A tryptophan on a helix, with a tyrosine beside it and an arginine in the preceding loop, marked the binding site on the target, a bacterial FAD-binding PCMH-type domain-containing protein. A 65-residue minibinder against this site was altered one substitution at a time. All structures and changes in binding described here were predicted by computation, and none was measured.

Target sequence: MRIPKFEYFRPLSIEDGCSLLYKHKTEAKILAGGTDLFVKMKKKQILPRVVISLKGVQELDRIEWDDREGLKIGSLVTHEALVNHPIVREKFDFLSEACFKIGTRQVRNMGTLVGNLCNASPSSDASAPLLVLETKLKLVHLYGERTIPLQEFFIGPFQTALDPQEIVVEVQIPKPAPSTAGSYQYLHKASSVGETLVGAAVLLTMDPKDSTCQEARIGLSSVASTPIRAKAAERTLKGKRLEEKIIREAAQVASDETQPRSRPWYRREMSRVLVERAILQAMEKIR

Starting binder sequence: NKEEQKKLQKEVLKIFKEEGLELEEQSKVLDGLKKNGYEVEDGEFPGPPEEVIKKVKELIKEVKQ

Predicted complex (target, then binder):
């Protein structure tokens, strides 16, 4: 299978990359890890005349922690780099776990977190943990920049709010409140490497004095057209002691917020089970 | 009809729980049902409920081996 000719550019700055996007408009595509773009080109699903590689922009290959602003992850950061990063493992362990489940080690060494988010698969393992973390994306174009919440970035299966002339340069995860822990629970299809049937992430903030739930965030992947927050289920937990009955109620409410396409009766039930497990695991971690 | 499907689906889940199946084992049983023609798209079971239940129990034995 022969890929049609294209021009290749490897700019050394974000500004130069944006200038190339502006110049070549809809004929250009951004290359970061390349795990999806070249496959689509070989299948002739997309035929860009220009490929702009971000691999020359060193600042995009950084993971930085700041005590005020939280965690910042550049667009060239691979899944494997994220999984092995000490601060990510320490402060965002359930995100590290979710990224570890993305494909094989070879895929994780090439694929980037940003590339995964831009692909916008409904079944991505990283999406639910990032949603409950209140993640934002920094988008840059030639004449300015914007920051968009991750939950607004996903607009449909394999579709994002990214403008064609924008580059995603950074994933921004705010610092969690004290007494906060996260959990990721999932069910993968046994016959497929990396395919998620249900992914459930829970982030809990508990009052250290009376053990009431100050805040609960519940994220679900693979059970709707985009990754979602189970807002009604979150409300059933907030302000309460997390006893068995309340946890079961929240899990049921979360499952009712899903719209799975295949085997909906089973995947909705698995959403209930996994949300319950994720709540219990997050509570255990807070001790 | 829809009510009959819901009853059958609940019975299948009940059997999974009674048999102590892990979630991945449950998924394998359901994939086996589809492979053998007992499940159509969207996870419905068009055959007689008793035949579906019999097949579920057979597949559970295979998965537990």
């Amino acid at each position: 299978m022969r890929i049609p000719k294209f021009e290749y550019f490897r700019p050394l700055s974000i500004e130069d990359g944006c200038s190339l996007l502006y110049k070549h408009k809809t004929e250009a595509k951004i290359l970061a890890g390349g795990t999806d773009l070249f496959v689509k080109m070989k299948k002739k699903q997309i035929l860009p005349r220009v490929v702009i590689s971000l691999k020359g922009v060193q600042e995009l290959d950084r993971i930085e922690w700041d005590d005020r602003e939280g965690l910042k992850i550049g667009s060239l950061v691979t899944h494997e780099a994220l999984v092995n990063h000490p601060i990510v493992r320490e402060k965002f362990d359930f995100l590290s776990e979710a990224c570890f489940k993305i494909g094989t080690r070879q895929v994780r060494n090439m694929g980037t977190l940003v590339g995964n988010l831009c692909n916008a698969s409904p079944s991505s393992d990283a999406s639910a943990p990032l949603l409950v973390l209140e993640t934002k994306l920094k988008l840059v174009h030639l004449y300015g920049e914007r920051t968009i919440p991750l939950q607004e970035f996903f607009i449909g299966p394999f579709q994002t709010a990214l403008d064609p002339q924008e580059i995603v340069v950074e994933v921004q995860i705010p610092k969690p409140a004290p007494s906060t822990a996260g959990s990721y629970q999932y069910l993968h299809k046994a016959s497929s490497v990396g395919e998620t049937l249900v992914g459930a992430a829970v982030l809990l903030t508990m009052d250290p004095k009376d053990s009431t739930c100050q805040e609960a965030r519940i994220g679900l992947s693979s059970v709707a057209s985009t990754p979602i927050r189970a807002k009604a289920a979150e409300r059933t937990l907030k302000g309460k002691r997390l006893e068995e009955k309340i946890i079961r109620e929240a899990a049921q409410v979360a499952s009712d917020e899903t719209q799975p396409r295949s085997r909906p009766w089973y995947r909705r039930e698995m959403s209930r089970v996994l949300v319950e497990r994720a709540i219990l695991q997050a509570m255990e971690k807070i001790r | 009809n829809k009510e009959e499907q819901k009853k059958l689906q609940k019975e299948v889940l009940k059997i999974f729980k009674e048999e102590g199946l892990e979630l991945e084992e449950q998924s394998k049983v359901l994939d086996g049902l589809k492979k053998n023609g007992y499940e159509v798209e969207d996870g419905e079971f068009p055959g007689p409920p008793e035949e579906v239940i019999k097949k579920v129990k057979e597949l559970i034995k295979e998965v537990k081996q």

In the starting model, that tryptophan, W265, was surrounded by Q9, V12 and L13 from the binder's first helix and by G43 and F45 from a binder loop. The neighbouring target Y266 met binder L13, F16, Q26 and L30, while target R263 formed salt bridges with binder D31 and E39. The binder's second helix also reached target L187, A190, M270 and R277.

The first variant carried K34E, at a second-helix lysine that only grazed target R263. The substitution left the predicted stability of the complex essentially unchanged and was not kept. E34 formed a salt bridge with R263, but with binder D31 and E39 already paired to that arginine, another carboxylate may have had little to add.

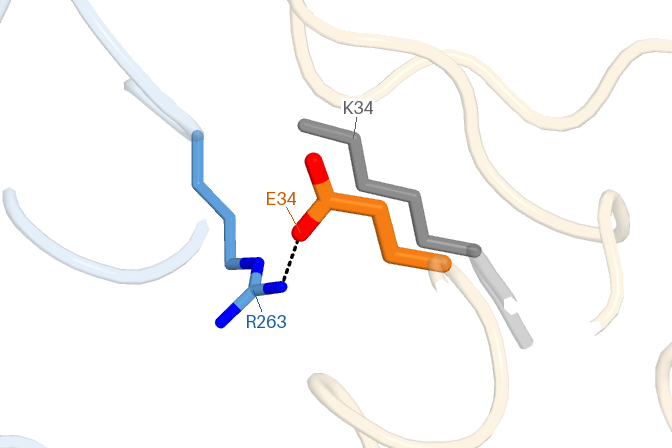
K34E beside target R263, with the old side chain in gray, the new one in orange and the target in blue. Only one of the repeated predictions is pictured each time, with dashes for its possible hydrogen bonds; only those that persist from model to model count as bonds in the text.

L23P replaced a second-helix leucine that lay against target L187, M270 and R277. With proline in place, predicted binding was stronger than for the starting design, and this variant became the best design so far. P23 kept those contacts and added a backbone hydrogen bond to target Y266. Binder E22 gained a salt bridge with target R277, while binder V12 lost its packing against W265. Proline is often well suited to the start of a helix, and here it may have settled the backbone in a position that favored the new polar contacts.

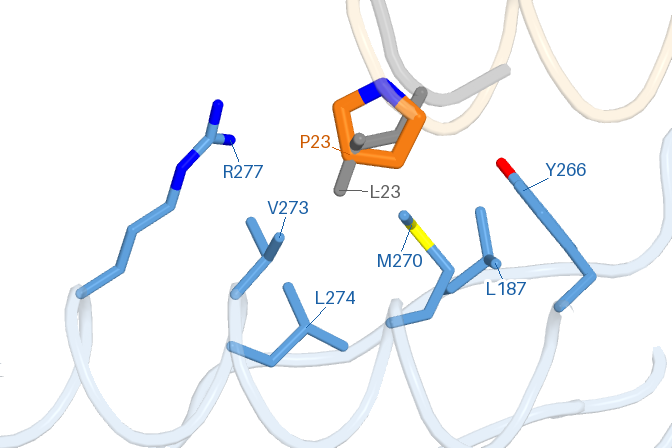
L23P among target L187, Y266, M270, V273, L274 and R277.

E24R changed the next binder residue, a glutamate resting on target L187. Modelled binding dropped, so E24 stayed. The arginine made only glancing contact with target L187 and A190. Lost packing was a plausible cause, and a positive charge may also have been unwelcome at a site bearing arginines.

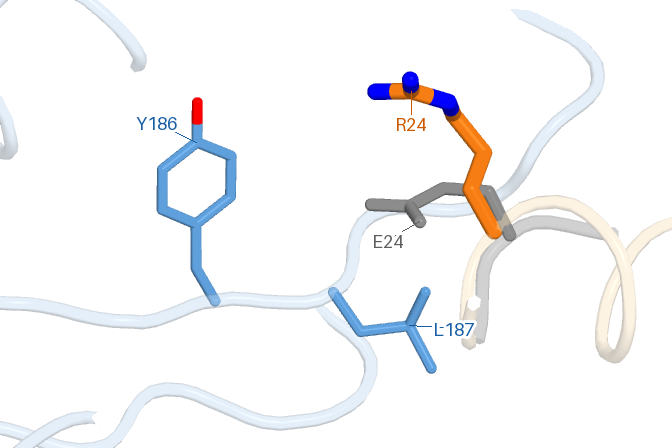
E24R beside target Y186 and L187.

L30V shortened a second-helix leucine that packed against target R263, W265 and Y266 and made a backbone hydrogen bond to R263. The substitution was predicted to destabilize the complex greatly and was discarded. V30 touched the same residues without the hydrogen bond, and the surrounding interface shifted. Binder L13 lost its packing on Y266, and binder Q26 and G43 lost their hydrogen bonds to Y266 and W265, respectively. Binder V12 regained W265 and S27 gained a backbone hydrogen bond to Y266, but K34 came close to the like-charged R263. The shorter, β-branched valine probably failed to hold the helix in the same position over the aromatic pair.

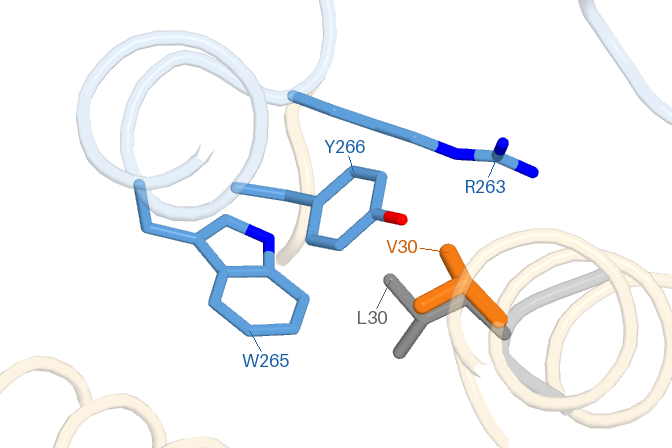
L30V against target R263, W265 and Y266.

D42S altered a binder loop aspartate in light contact with target R261, R263, P264 and W265. With serine there, computed binding was far weaker than for the best design so far, and D42 was retained. S42 merely brushed W265, and the loop's contacts were rearranged: binder V40 packed against R263 and made a backbone hydrogen bond to W265, and the backbone of binder E41 bonded to that of R263. Binder L30 and E39 lost their packing on R263, and L30 its hydrogen bond as well. The negative charge may have helped to position the loop near the target's arginines.

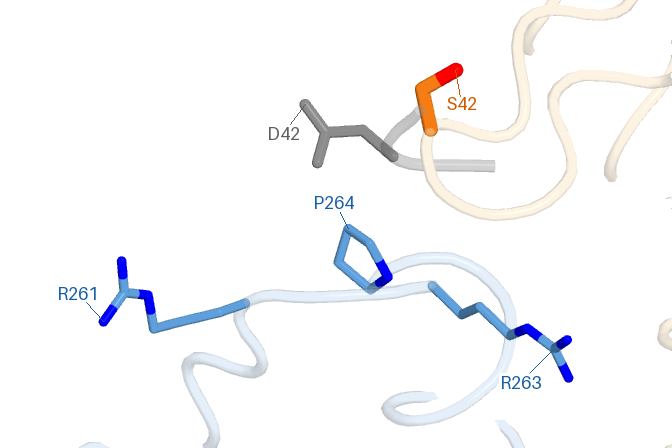
D42S near target R261, R263 and P264.

K34E was then made in the design containing P23, where the lysine still lay at the edge of target R263. Binding held steady in the model, and the substitution was not adopted. The salt bridge from E34 to R263 appeared again, suggesting that a well-matched charge pair need not bring a net gain.

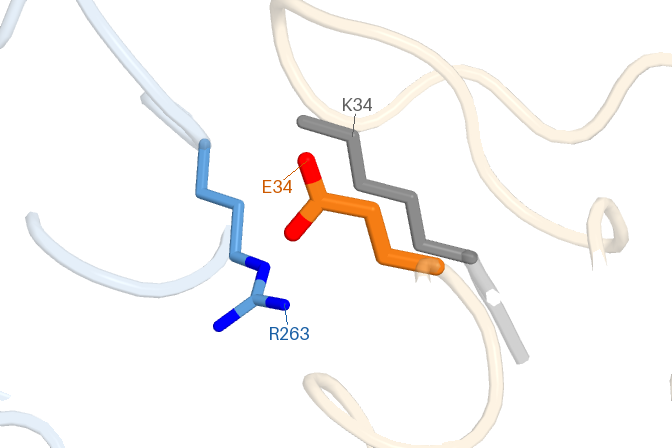
K34E next to target R263.

E24V placed a small hydrophobic side chain where the binder's glutamate leaned on target L187. It destabilized the modelled complex and was set aside. V24 scarcely reached L187. Since neutral valine and positive arginine both fared worse, the likelier explanation was the loss of something glutamate supplied, either its fit against L187 or its negative charge.

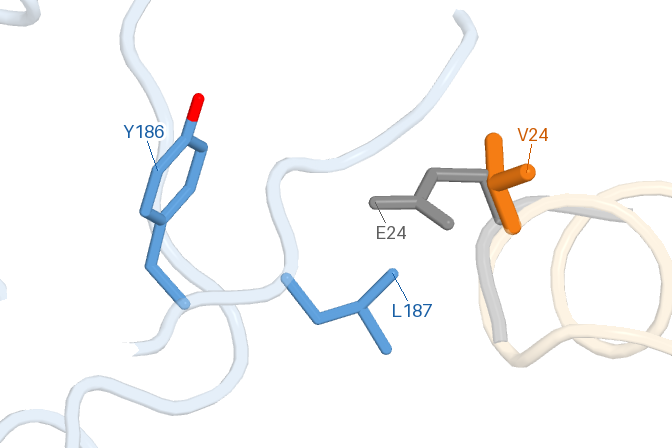
E24V beside target Y186 and L187.

F16R replaced a first-helix phenylalanine that, in the best design so far, only lightly touched target Y266. With arginine in place, predicted binding was far weaker, and F16 was kept. The variant could not be placed reliably on the target, so its contacts were unknown. One possibility was that the phenylalanine supported the binder's own hydrophobic packing, which a charged side chain would disturb.

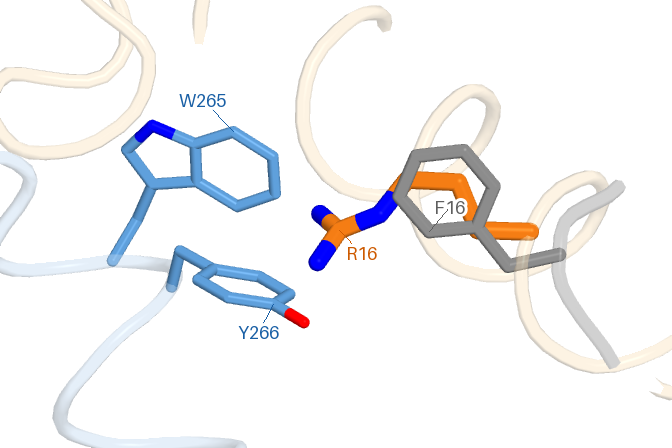
F16R near target W265 and Y266, with the variant superimposed on the earlier design's pose.

D42L put a nonpolar residue in place of the loop aspartate that skirted target R261, R263, P264 and W265. Modelled binding dropped steeply, and the variant was rejected. L42 retained only a faint contact with W265. As with serine, binder V40 engaged R263 and W265, while binder L30 lost its hydrogen bond to R263 and E39 its packing there. Binder E41 also gained a salt bridge with R263, and E24 came away from target L187. Similar shifts with such different side chains pointed to the missing carboxylate as the cause.

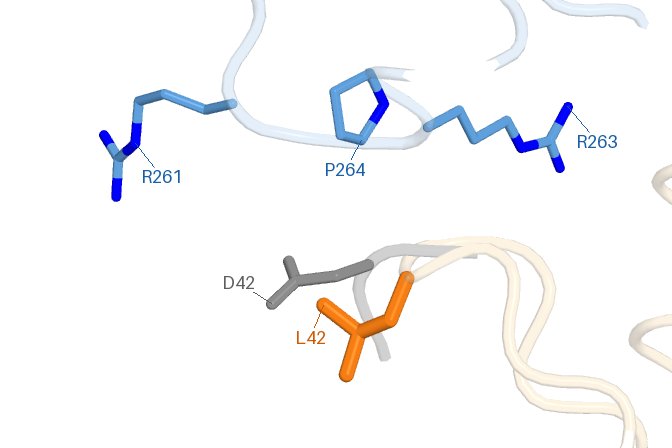
D42L near target R261, R263 and P264.

V40N changed a valine in the same loop that had no consistent contact with the target. The substitution was predicted to stabilize the complex and was carried forward with L23P in the best design so far. N40 had no consistent target contact either, so the contacts did not explain the gain. An effect on the loop's preferred shape was possible.

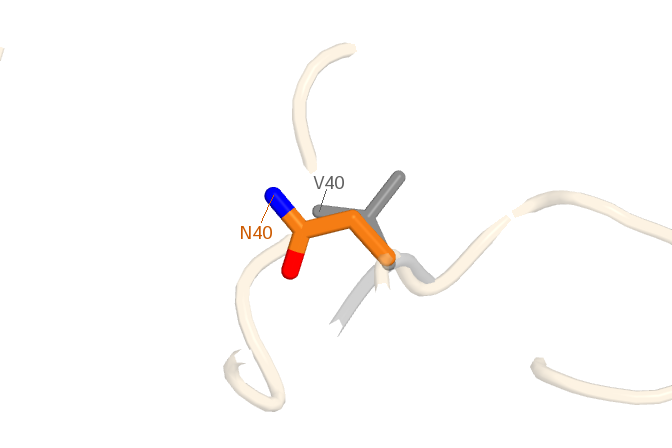
V40N in the binder, with no target residue near enough to be drawn.

P48S replaced a binder loop proline that likewise made no steady contact with the target. With serine in place, expected binding was about the same as for the best design so far, and P48 remained. S48 did not engage the target, and the interface apparently did not depend on proline's rigidity here.

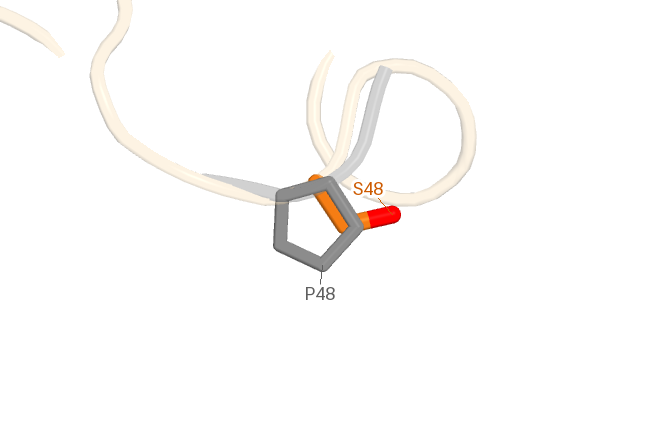
P48S in the binder, with no target residue near enough to be drawn.

L30V was revisited in the design containing N40, where the leucine packed against target R263, W265 and Y266 but no longer made the backbone hydrogen bond. Computed binding fell sharply, and leucine was retained. V30 kept R263 and Y266 but lost W265. Once more, binder L13 lost its packing and Q26 its hydrogen bond with Y266, while V12 and S27 gained the same contacts as before. The penalty in both backgrounds therefore seemed to arise from side-chain shape and the disturbance around Y266, more than from the backbone bond to R263.

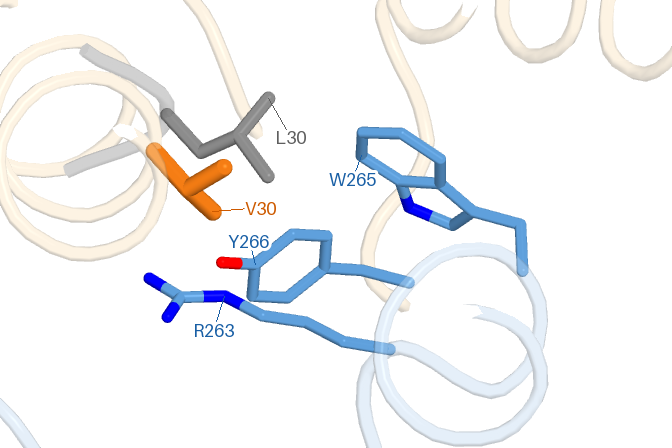
L30V against target R263, W265 and Y266.

D42E lengthened the loop aspartate, which by then only brushed target P264. It left the predicted stability of the complex about unchanged and was not carried forward. E42 lightly touched target R263 and P264. Tolerance of glutamate supported a role for negative charge at this position, although serine and leucine had been tested before V40N was introduced.

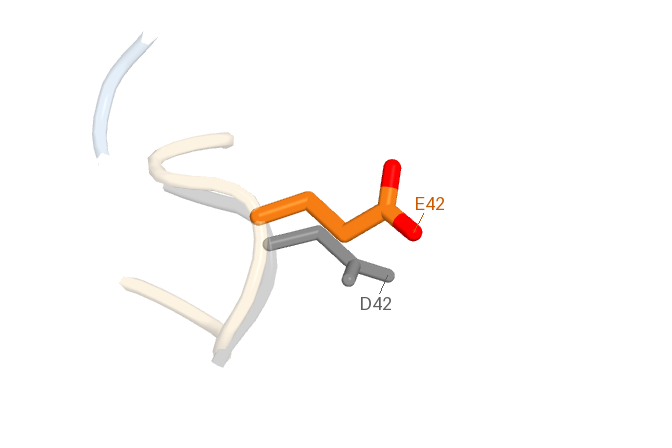
D42E in the binder, with no target residue near enough to be drawn.

E22N removed the charge from the binder glutamate just before the second helix, which formed a salt bridge with target R277. With asparagine there, predicted binding was much weaker than for the best design so far, and the variant was dropped. N22 made no lasting target contact, presumably because the shorter, neutral amide had neither the reach nor the charge to pair with R277.

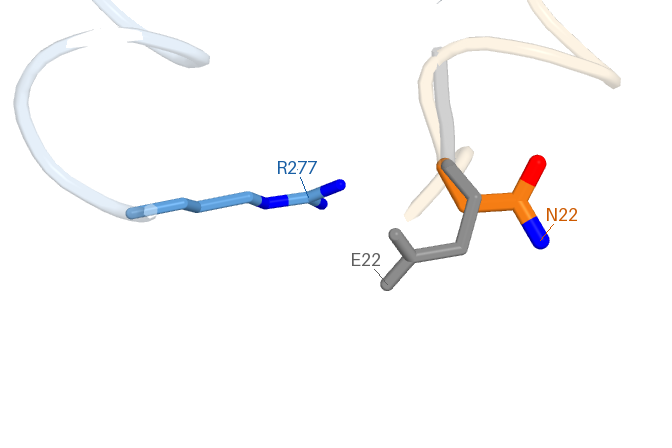
E22N beside target R277.

E22R reversed the charge of that same partner of target R277. Binding dropped heavily in the model, so E22 was preserved. R22 found no stable contact with the target. Repulsion may have contributed, but the asparagine result suggested that losing the salt bridge was enough for a large penalty.

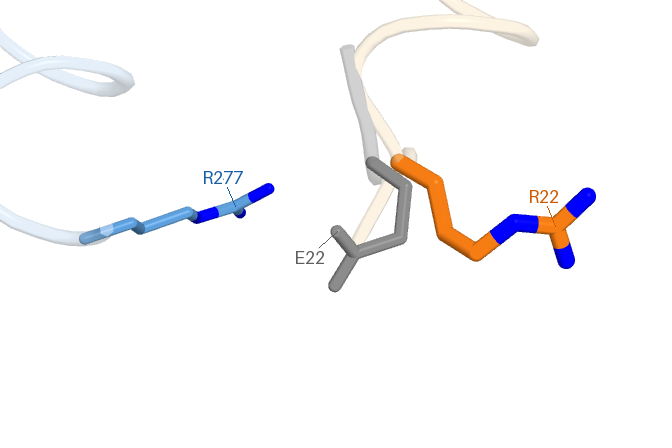
E22R beside target R277.

K28F introduced an aromatic ring in place of a second-helix lysine that rested on target A190. It was predicted to destabilize the complex and was not kept. F28 had no persistent target contact. Lysine's flexible aliphatic stem could probably lie against the small alanine in a way that the rigid ring could not.

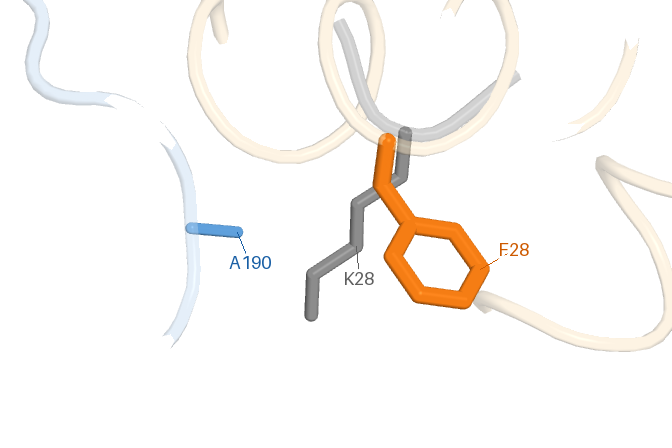
K28F beside target A190.

The best design overall combined L23P and V40N. Its predicted binding was far better than that of the starting design, and its interface was modelled with confidence.

Final binder sequence: NKEEQKKLQKEVLKIFKEEGLEPEEQSKVLDGLKKNGYENEDGEFPGPPEEVIKKVKELIKEVKQ

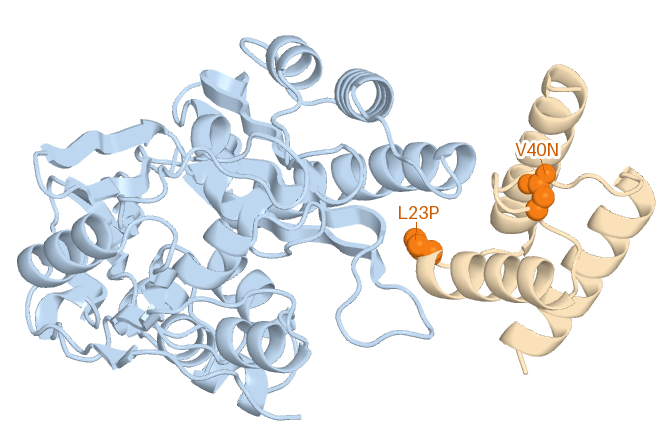
The whole final complex, with the target in pale blue, the binder in pale orange and the side chains changed by L23P and V40N as orange spheres.

Taken together, the predictions favored a binder that enclosed target W265 and Y266 with Q9, L13, Q26, L30 and F45, supported by hydrogen bonds from Q26 and the G43 backbone. Of these positions only 30 was varied, and leucine was strongly preferred to valine. Proline at binder position 23 suited the patch formed by target L187, M270 and R277, flanked by glutamate at 22 to pair with R277 and glutamate at 24 to lie on L187. Binder K28 covered target A190, and D31 and E39 paired with target R263, where a further acid at 34 brought no benefit.

Residues with little or no direct contact also mattered, with the predictions favoring phenylalanine at binder position 16, asparagine at 40 and an acidic side chain at 42. They disfavored removing the negative charge at 22, 24 or 42, introducing arginine at 16, and placing valine at 30 or phenylalanine at 28, where greater compactness or hydrophobicity did not appear to make up for a poorer fit.